# Tuning an antibody Fv against a carrier domain-containing protein

The target is a carrier domain-containing protein from Actinomycetes.

Target sequence: MHTWDQRFESLLRAVLHDLPDDQQLTADLDTRAAGLTSLAAVDLLLNIEAAYGISIPEDLLKFESFRTPGALWSLVSLVVDRAADTDIANR

Starting Fv, with VH and VL each numbered sequentially: VH: EVQLVQSGAEVKKPGESLRISCKGSGYTFTSYRITWVRQMPGKGLEWMGRINPSNSNTNYSPSFQGHVTISADKSISTAYLQWSSLKASDTAMYYCARAASELVYALAYWGQGTLVTVSS VL: DIQMTQSPSSLSASVGDRVTITCRASQSINTYVNWYQQKPGKAPKLLIYANFYLASGVPSRFSGSGSGTDFTLTISSLQPEDFATYYCQQDRPRLPHTFGQGTKVEIK

Nothing here rests on measurement; every structure and every effect on binding is predicted.

## Step 1

Is VH Y105R positive, negative or neutral for affinity? Strongly negative, by prediction. VH Tyr105 rests against target Arg82 and hydrogen-bonds to target Asp85, whereas the arginine variant yields no reliable complex. Losing the ring and placing a positive charge beside Arg82 may both hurt. The starting design remains the reference, the best design so far.

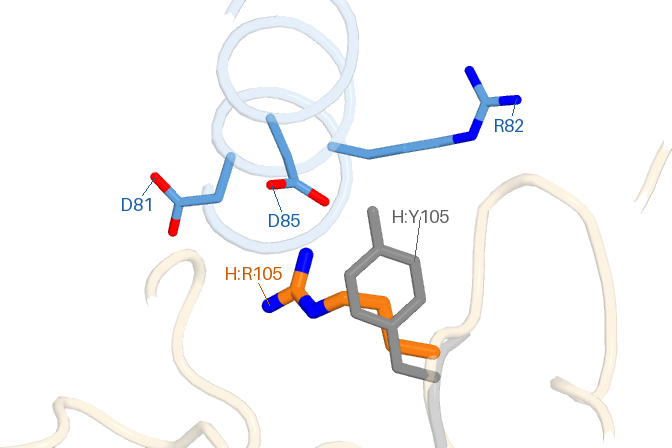
VH Y105R near target Asp81, Arg82 and Asp85, with the old side chain gray, the new one orange and the target blue. These views use one predicted model apiece and draw its polar contacts as dashes; the text goes by what most predictions agree on, which may be fewer bonds.

## Step 2

What is the likely effect of VH Y105W with VL Y32F/Y53L? A predicted gain in binding, making this the reference. VH Trp105 keeps the contact with target Arg82, VL Phe32 lies against target Ser77, Leu78, Asp81 and Arg82, and VL Leu53 meets target Ala71 and Ser74. VL Tyr49 and Ala50 also close onto target Leu78. All three tyrosines' hydrogen bonds disappear, suggesting that nonpolar fit matters more here, although no single change can take the credit.

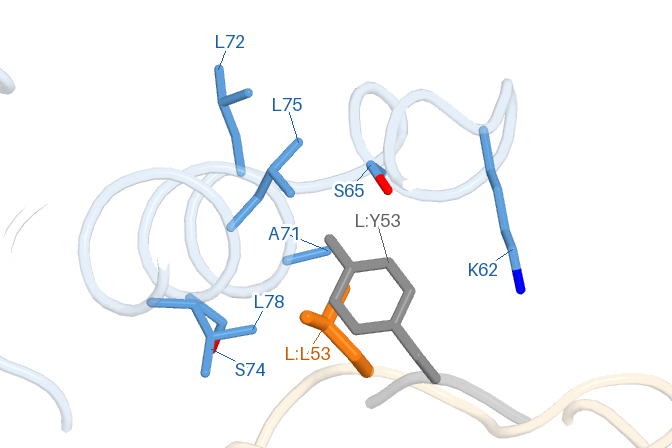
VL Y53L among target Ser65, Ala71, Ser74 and Leu78.

## Step 3

Does VL T31R weaken binding? Yes, the predicted loss is large. VL Thr31 only grazes target Trp73 and Ser77, yet with arginine there the Fv finds no convincing placement. A long, charged side chain may be hard to accommodate beside this helix.

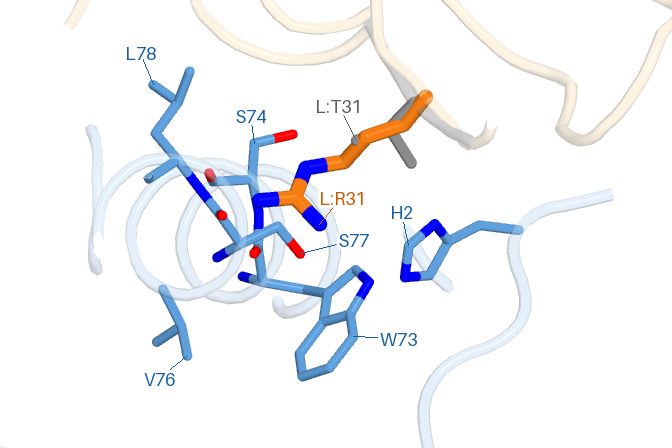
VL T31R, overlaid on the earlier design's pose, near target Trp73, Ser74 and Ser77.

## Step 4

Is the Fv a worse binder than the reference after VH N57H/L103P and VL Y49V/L53I? Yes, it is predicted to bind far worse. The Fv shifts, and VH Pro103 loses leucine's packing against target Leu60, Val79 and Arg82. VH His57 lacks the hydrogen bond to target Asn90, and VL Val49 leaves target Leu78. VL Val49 and Ile53 both reach target Phe63, apparently too little compensation.

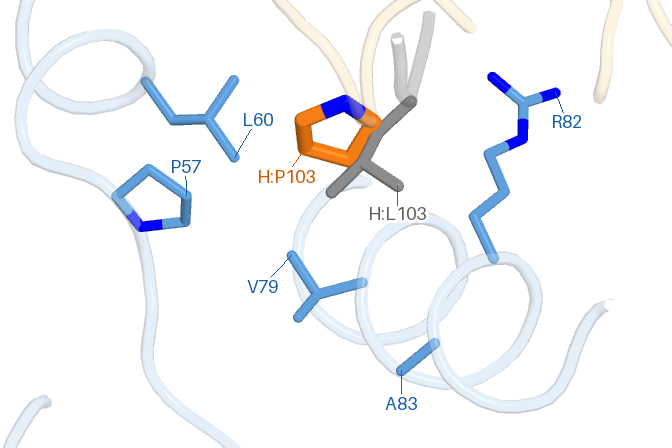
VH L103P beside target Pro57, Leu60, Val79 and Arg82.

## Step 5

True or false: would VL P93V cost some binding? False; predicted binding is about the same, so proline stays. VL Val93 sits against target Asp81 and Asp85, which proline only brushes, but VL Phe32 loses target Arg82 and VL Phe52 loses target Ser74. These effects may cancel.

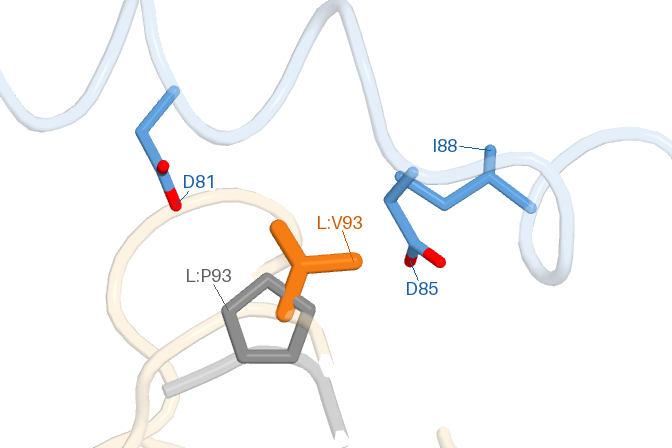
VL P93V near target Asp81, Asp85 and Ile88.

## Step 6

How would you rate VH N52H/N59V with VL A50F: positive, negative or neutral? Sharply negative for computed affinity. Neither VH asparagine has a stable contact, but VL Ala50 touches target Leu78 and hydrogen-bonds through its backbone to target Ser74. The variant gives no trustworthy structure. Crowding by phenylalanine is plausible, though not tested alone.

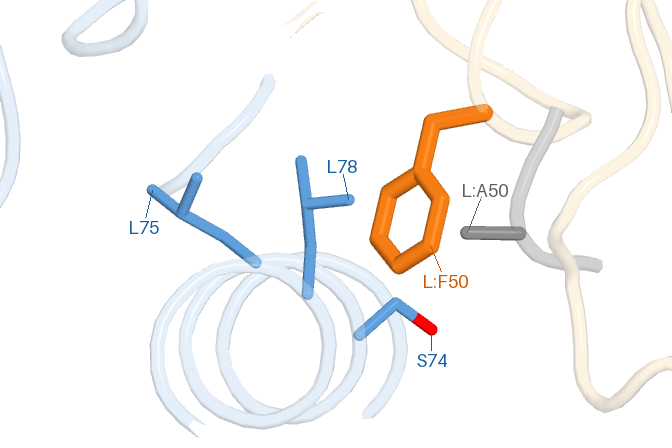
VL A50F beside target Ser74, Leu75 and Leu78.

## Step 7

What is VL L53F likely to do? It lowers predicted binding. VL Phe53 keeps target Ala71 but trades target Ser74 for Ser65. Although VL Thr31 picks up target Ser74, VL Tyr49 and Ala50 lose target Leu78, and VL Phe32 loses target Arg82. The ring seems to disturb packing that leucine allows.

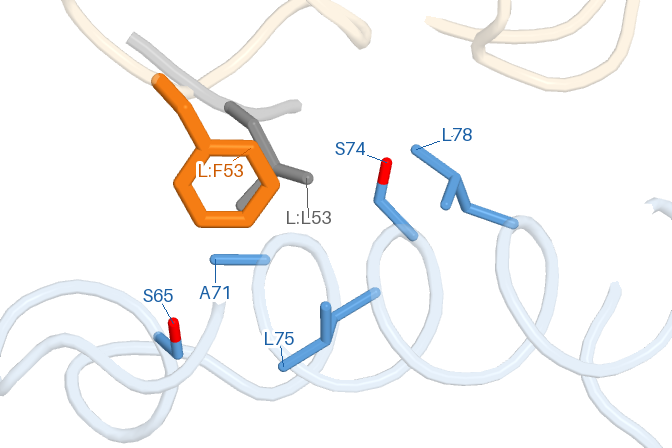
VL L53F among target Ser65, Ala71, Ser74 and Leu78.

## Step 8

Does VL T31V weaken binding? No, it strengthens modelled binding and joins the reference. Like threonine, VL Val31 lightly touches target Trp73 and Ser77, and it also brushes target Thr3 and Ser74. Such faint contacts explain little. Replacing a hydroxyl with a methyl may ease burial without adding arginine's bulk.

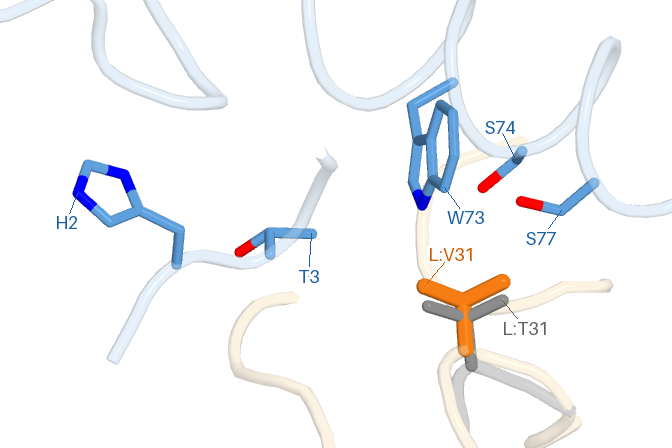
VL T31V near target Thr3, Trp73, Ser74 and Ser77.

## Step 9

Do VH R33V and VL F52I/L53T leave a worse binder than the reference? Yes, much worse, by prediction. In the reference, VH Arg33 hydrogen-bonds to the backbone of target Asp87, VL Phe52 spans target Thr3, Ala27, Gly70 and Ser74, and VL Leu53 covers target Ala71 and Ser74. No dependable complex emerges afterward, perhaps because two adjacent nonpolar side chains shrink together.

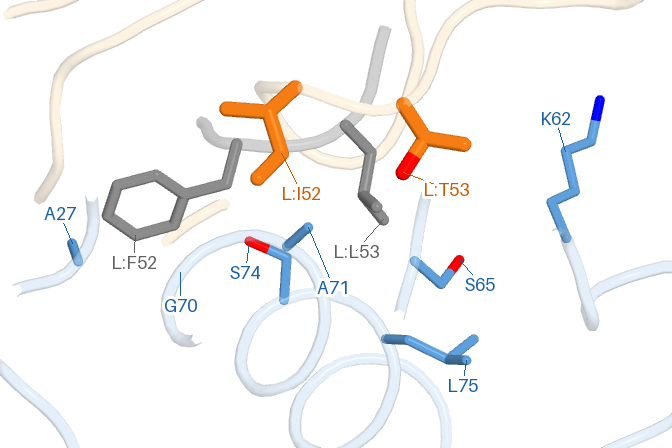
VL F52I/L53T near target Ala27, Gly70, Ala71 and Ser74.

## Step 10

Is it true that VH N57R costs binding? No; computed binding holds about level, and the reference stands. Neither asparagine nor arginine contacts the target steadily here, which probably explains the indifference.

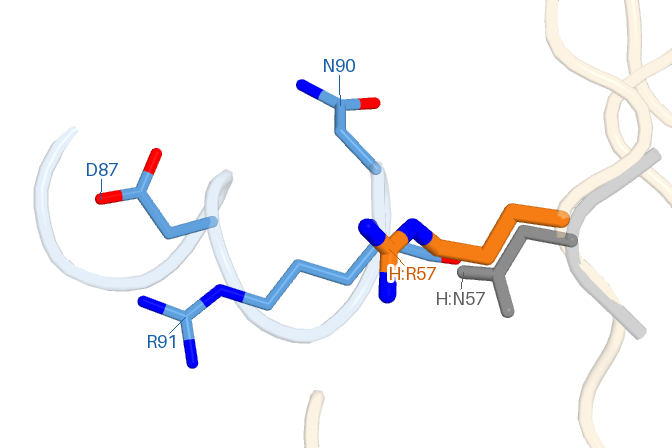
VH N57R near target Asp87, Asn90 and Arg91.

## Step 11

Is VH S31L with VL L95W/H97V positive, negative or neutral for affinity? Negative, the prediction says. VH Leu31 loses serine's faint touch on target Arg91, and neither VL position holds the target before or after. VL Asn30 even gains hydrogen bonds to target Trp73 and Ser77, so the contacts do not explain the loss.

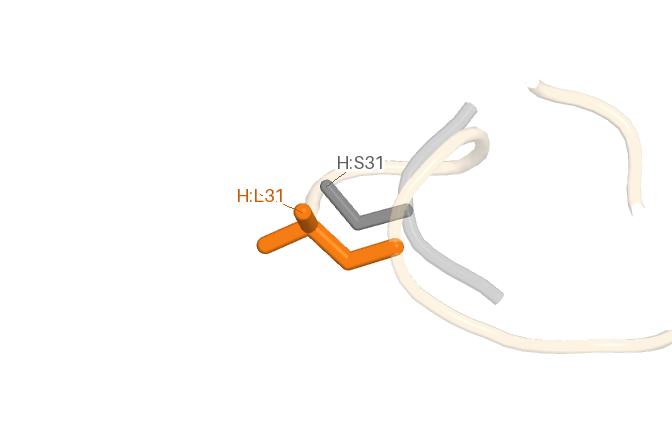
VH S31L, with no target residue close enough to draw.

## Step 12

What should we expect from VH Y32Q/L103V with VL D91K? A large predicted loss. VL Asp91 holds target Arg82 through a salt bridge and a backbone hydrogen bond, while lysine pairs with target Asp81 instead. VH Val103 lacks leucine's backbone bond to target Arg82, and VH Gln32 drops a light contact with target Arg91. Target Arg82 also loses VH Trp105 and VL Phe32 and sits near the like charge of VH Arg33. Disrupting its surroundings is the likeliest cause.

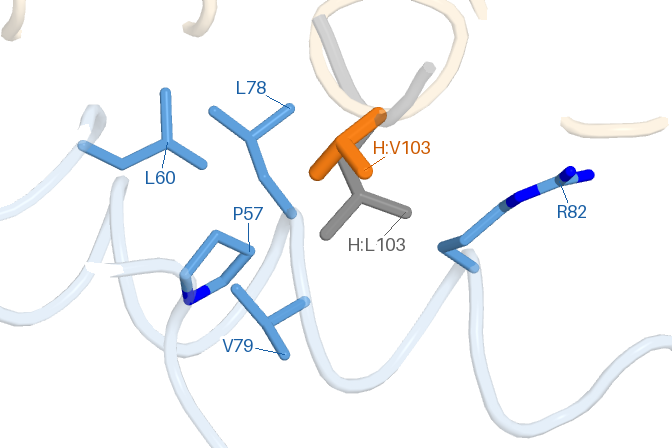
VH L103V among target Leu60, Leu78, Val79 and Arg82.

## Step 13

Does VH S31Y/R50Y with VL Y49W weaken binding? Yes, it is predicted to. VH Tyr50 gives up arginine's hydrogen bond to target Asn90, although VH Tyr31 now reaches that residue. VL Trp49 retains target Leu78, but VL Ala50 loses it, and VH Leu103 loses target Leu60. Any of these losses could contribute.

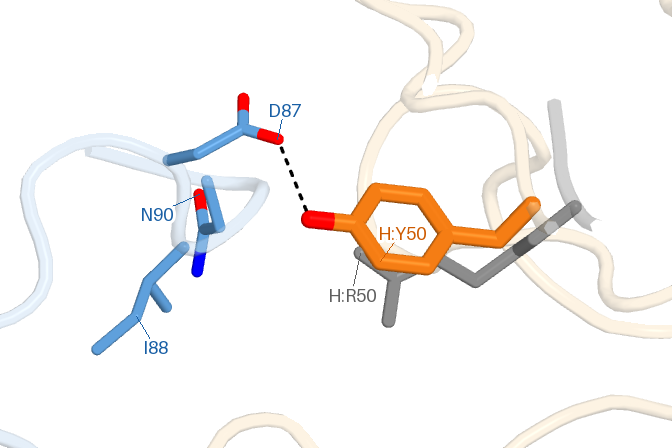
VH R50Y near target Asp87, Ile88 and Asn90.

## Step 14

Is the Fv worse than the reference after VH Y32K/R33V/L103Y and VL L53Y? Yes, modelled binding falls steeply. VH Tyr103 keeps leucine's partners and adds target Ala83, while VL Tyr53 hydrogen-bonds to target Ser65 and Ala71. However, the Fv shifts: VH Lys32 loses a faint contact, VH Val33 lacks the bond to target Asp87, and VL Tyr49 leaves target Leu78. The larger rings may add contacts at the expense of overall fit.

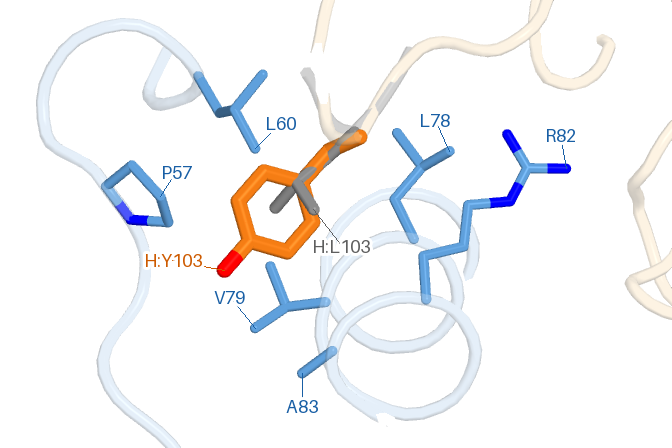
VH L103Y among target Pro57, Leu60, Arg82 and Ala83.

## Step 15

True or false: would VH R33S/S101L/E102T with VL P93E cost binding? False; predicted binding improves, and all four changes are kept. VH Ser33 bonds to the backbone of target Arg91 rather than Asp87, and VH Leu101 gains a contact with target Asp59. VH Thr102 and VL Glu93 let go of target Arg91 and Asp81, respectively, while VH Arg50 gains target Ala89 and VH Trp105 gains target Arg91. Together, the changes may seat the target's tail better.

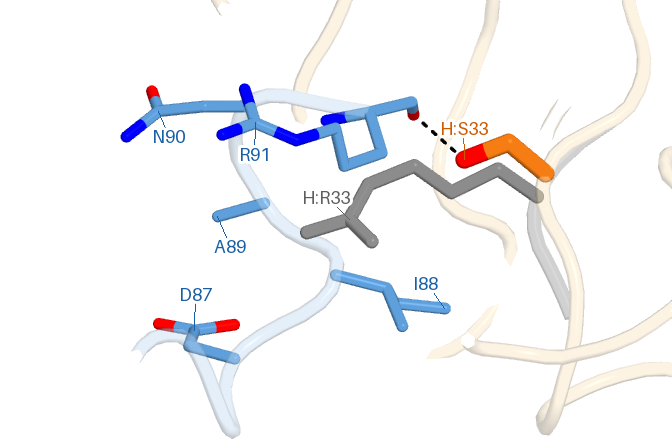
VH R33S near target Asp87, Ala89 and Arg91.

## What this target wants

The best design comes from step 15 and is predicted to bind far better than the start. It carries VH R33S/S101L/E102T/Y105W and VL T31V/Y32F/Y53L/P93E.

Final Fv: VH: EVQLVQSGAEVKKPGESLRISCKGSGYTFTSYSITWVRQMPGKGLEWMGRINPSNSNTNYSPSFQGHVTISADKSISTAYLQWSSLKASDTAMYYCARAALTLVWALAYWGQGTLVTVSS VL: DIQMTQSPSSLSASVGDRVTITCRASQSINVFVNWYQQKPGKAPKLLIYANFLLASGVPSRFSGSGSGTDFTLTISSLQPEDFATYYCQQDRERLPHTFGQGTKVEIK

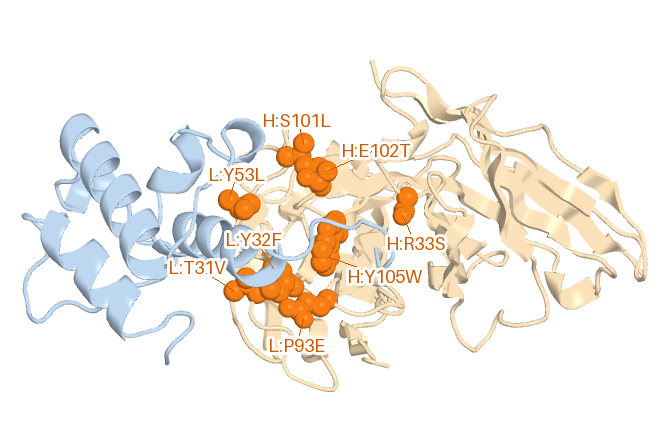
The final complex, with the target pale blue, the binder pale orange and changed side chains as orange spheres.

The predictions favor surrounding target Arg82 with an acid at VL 91, aromatic rings at VH 105 and VL 32, and leucine at VH 103, which also covers target Pro57, Leu60 and Val79. Along the target helix from Gly70 to Leu78, they favor VL Tyr49, small Ala50, aromatic Phe52 and aliphatic Leu53, with compact Val31 alongside. VH Ser33 and Arg50 supply hydrogen bonds to the backbone of the target's tail.

They disfavor arginine at VH 105 or VL 31 and phenylalanine at VL 53. Combined changes also argue, less directly, against bulk at VL 50, charge reversal at VL 91 and replacing VH Leu103. Preserving the packing around target Leu78 and Arg82 appears more valuable than simply adding hydrogen bonds.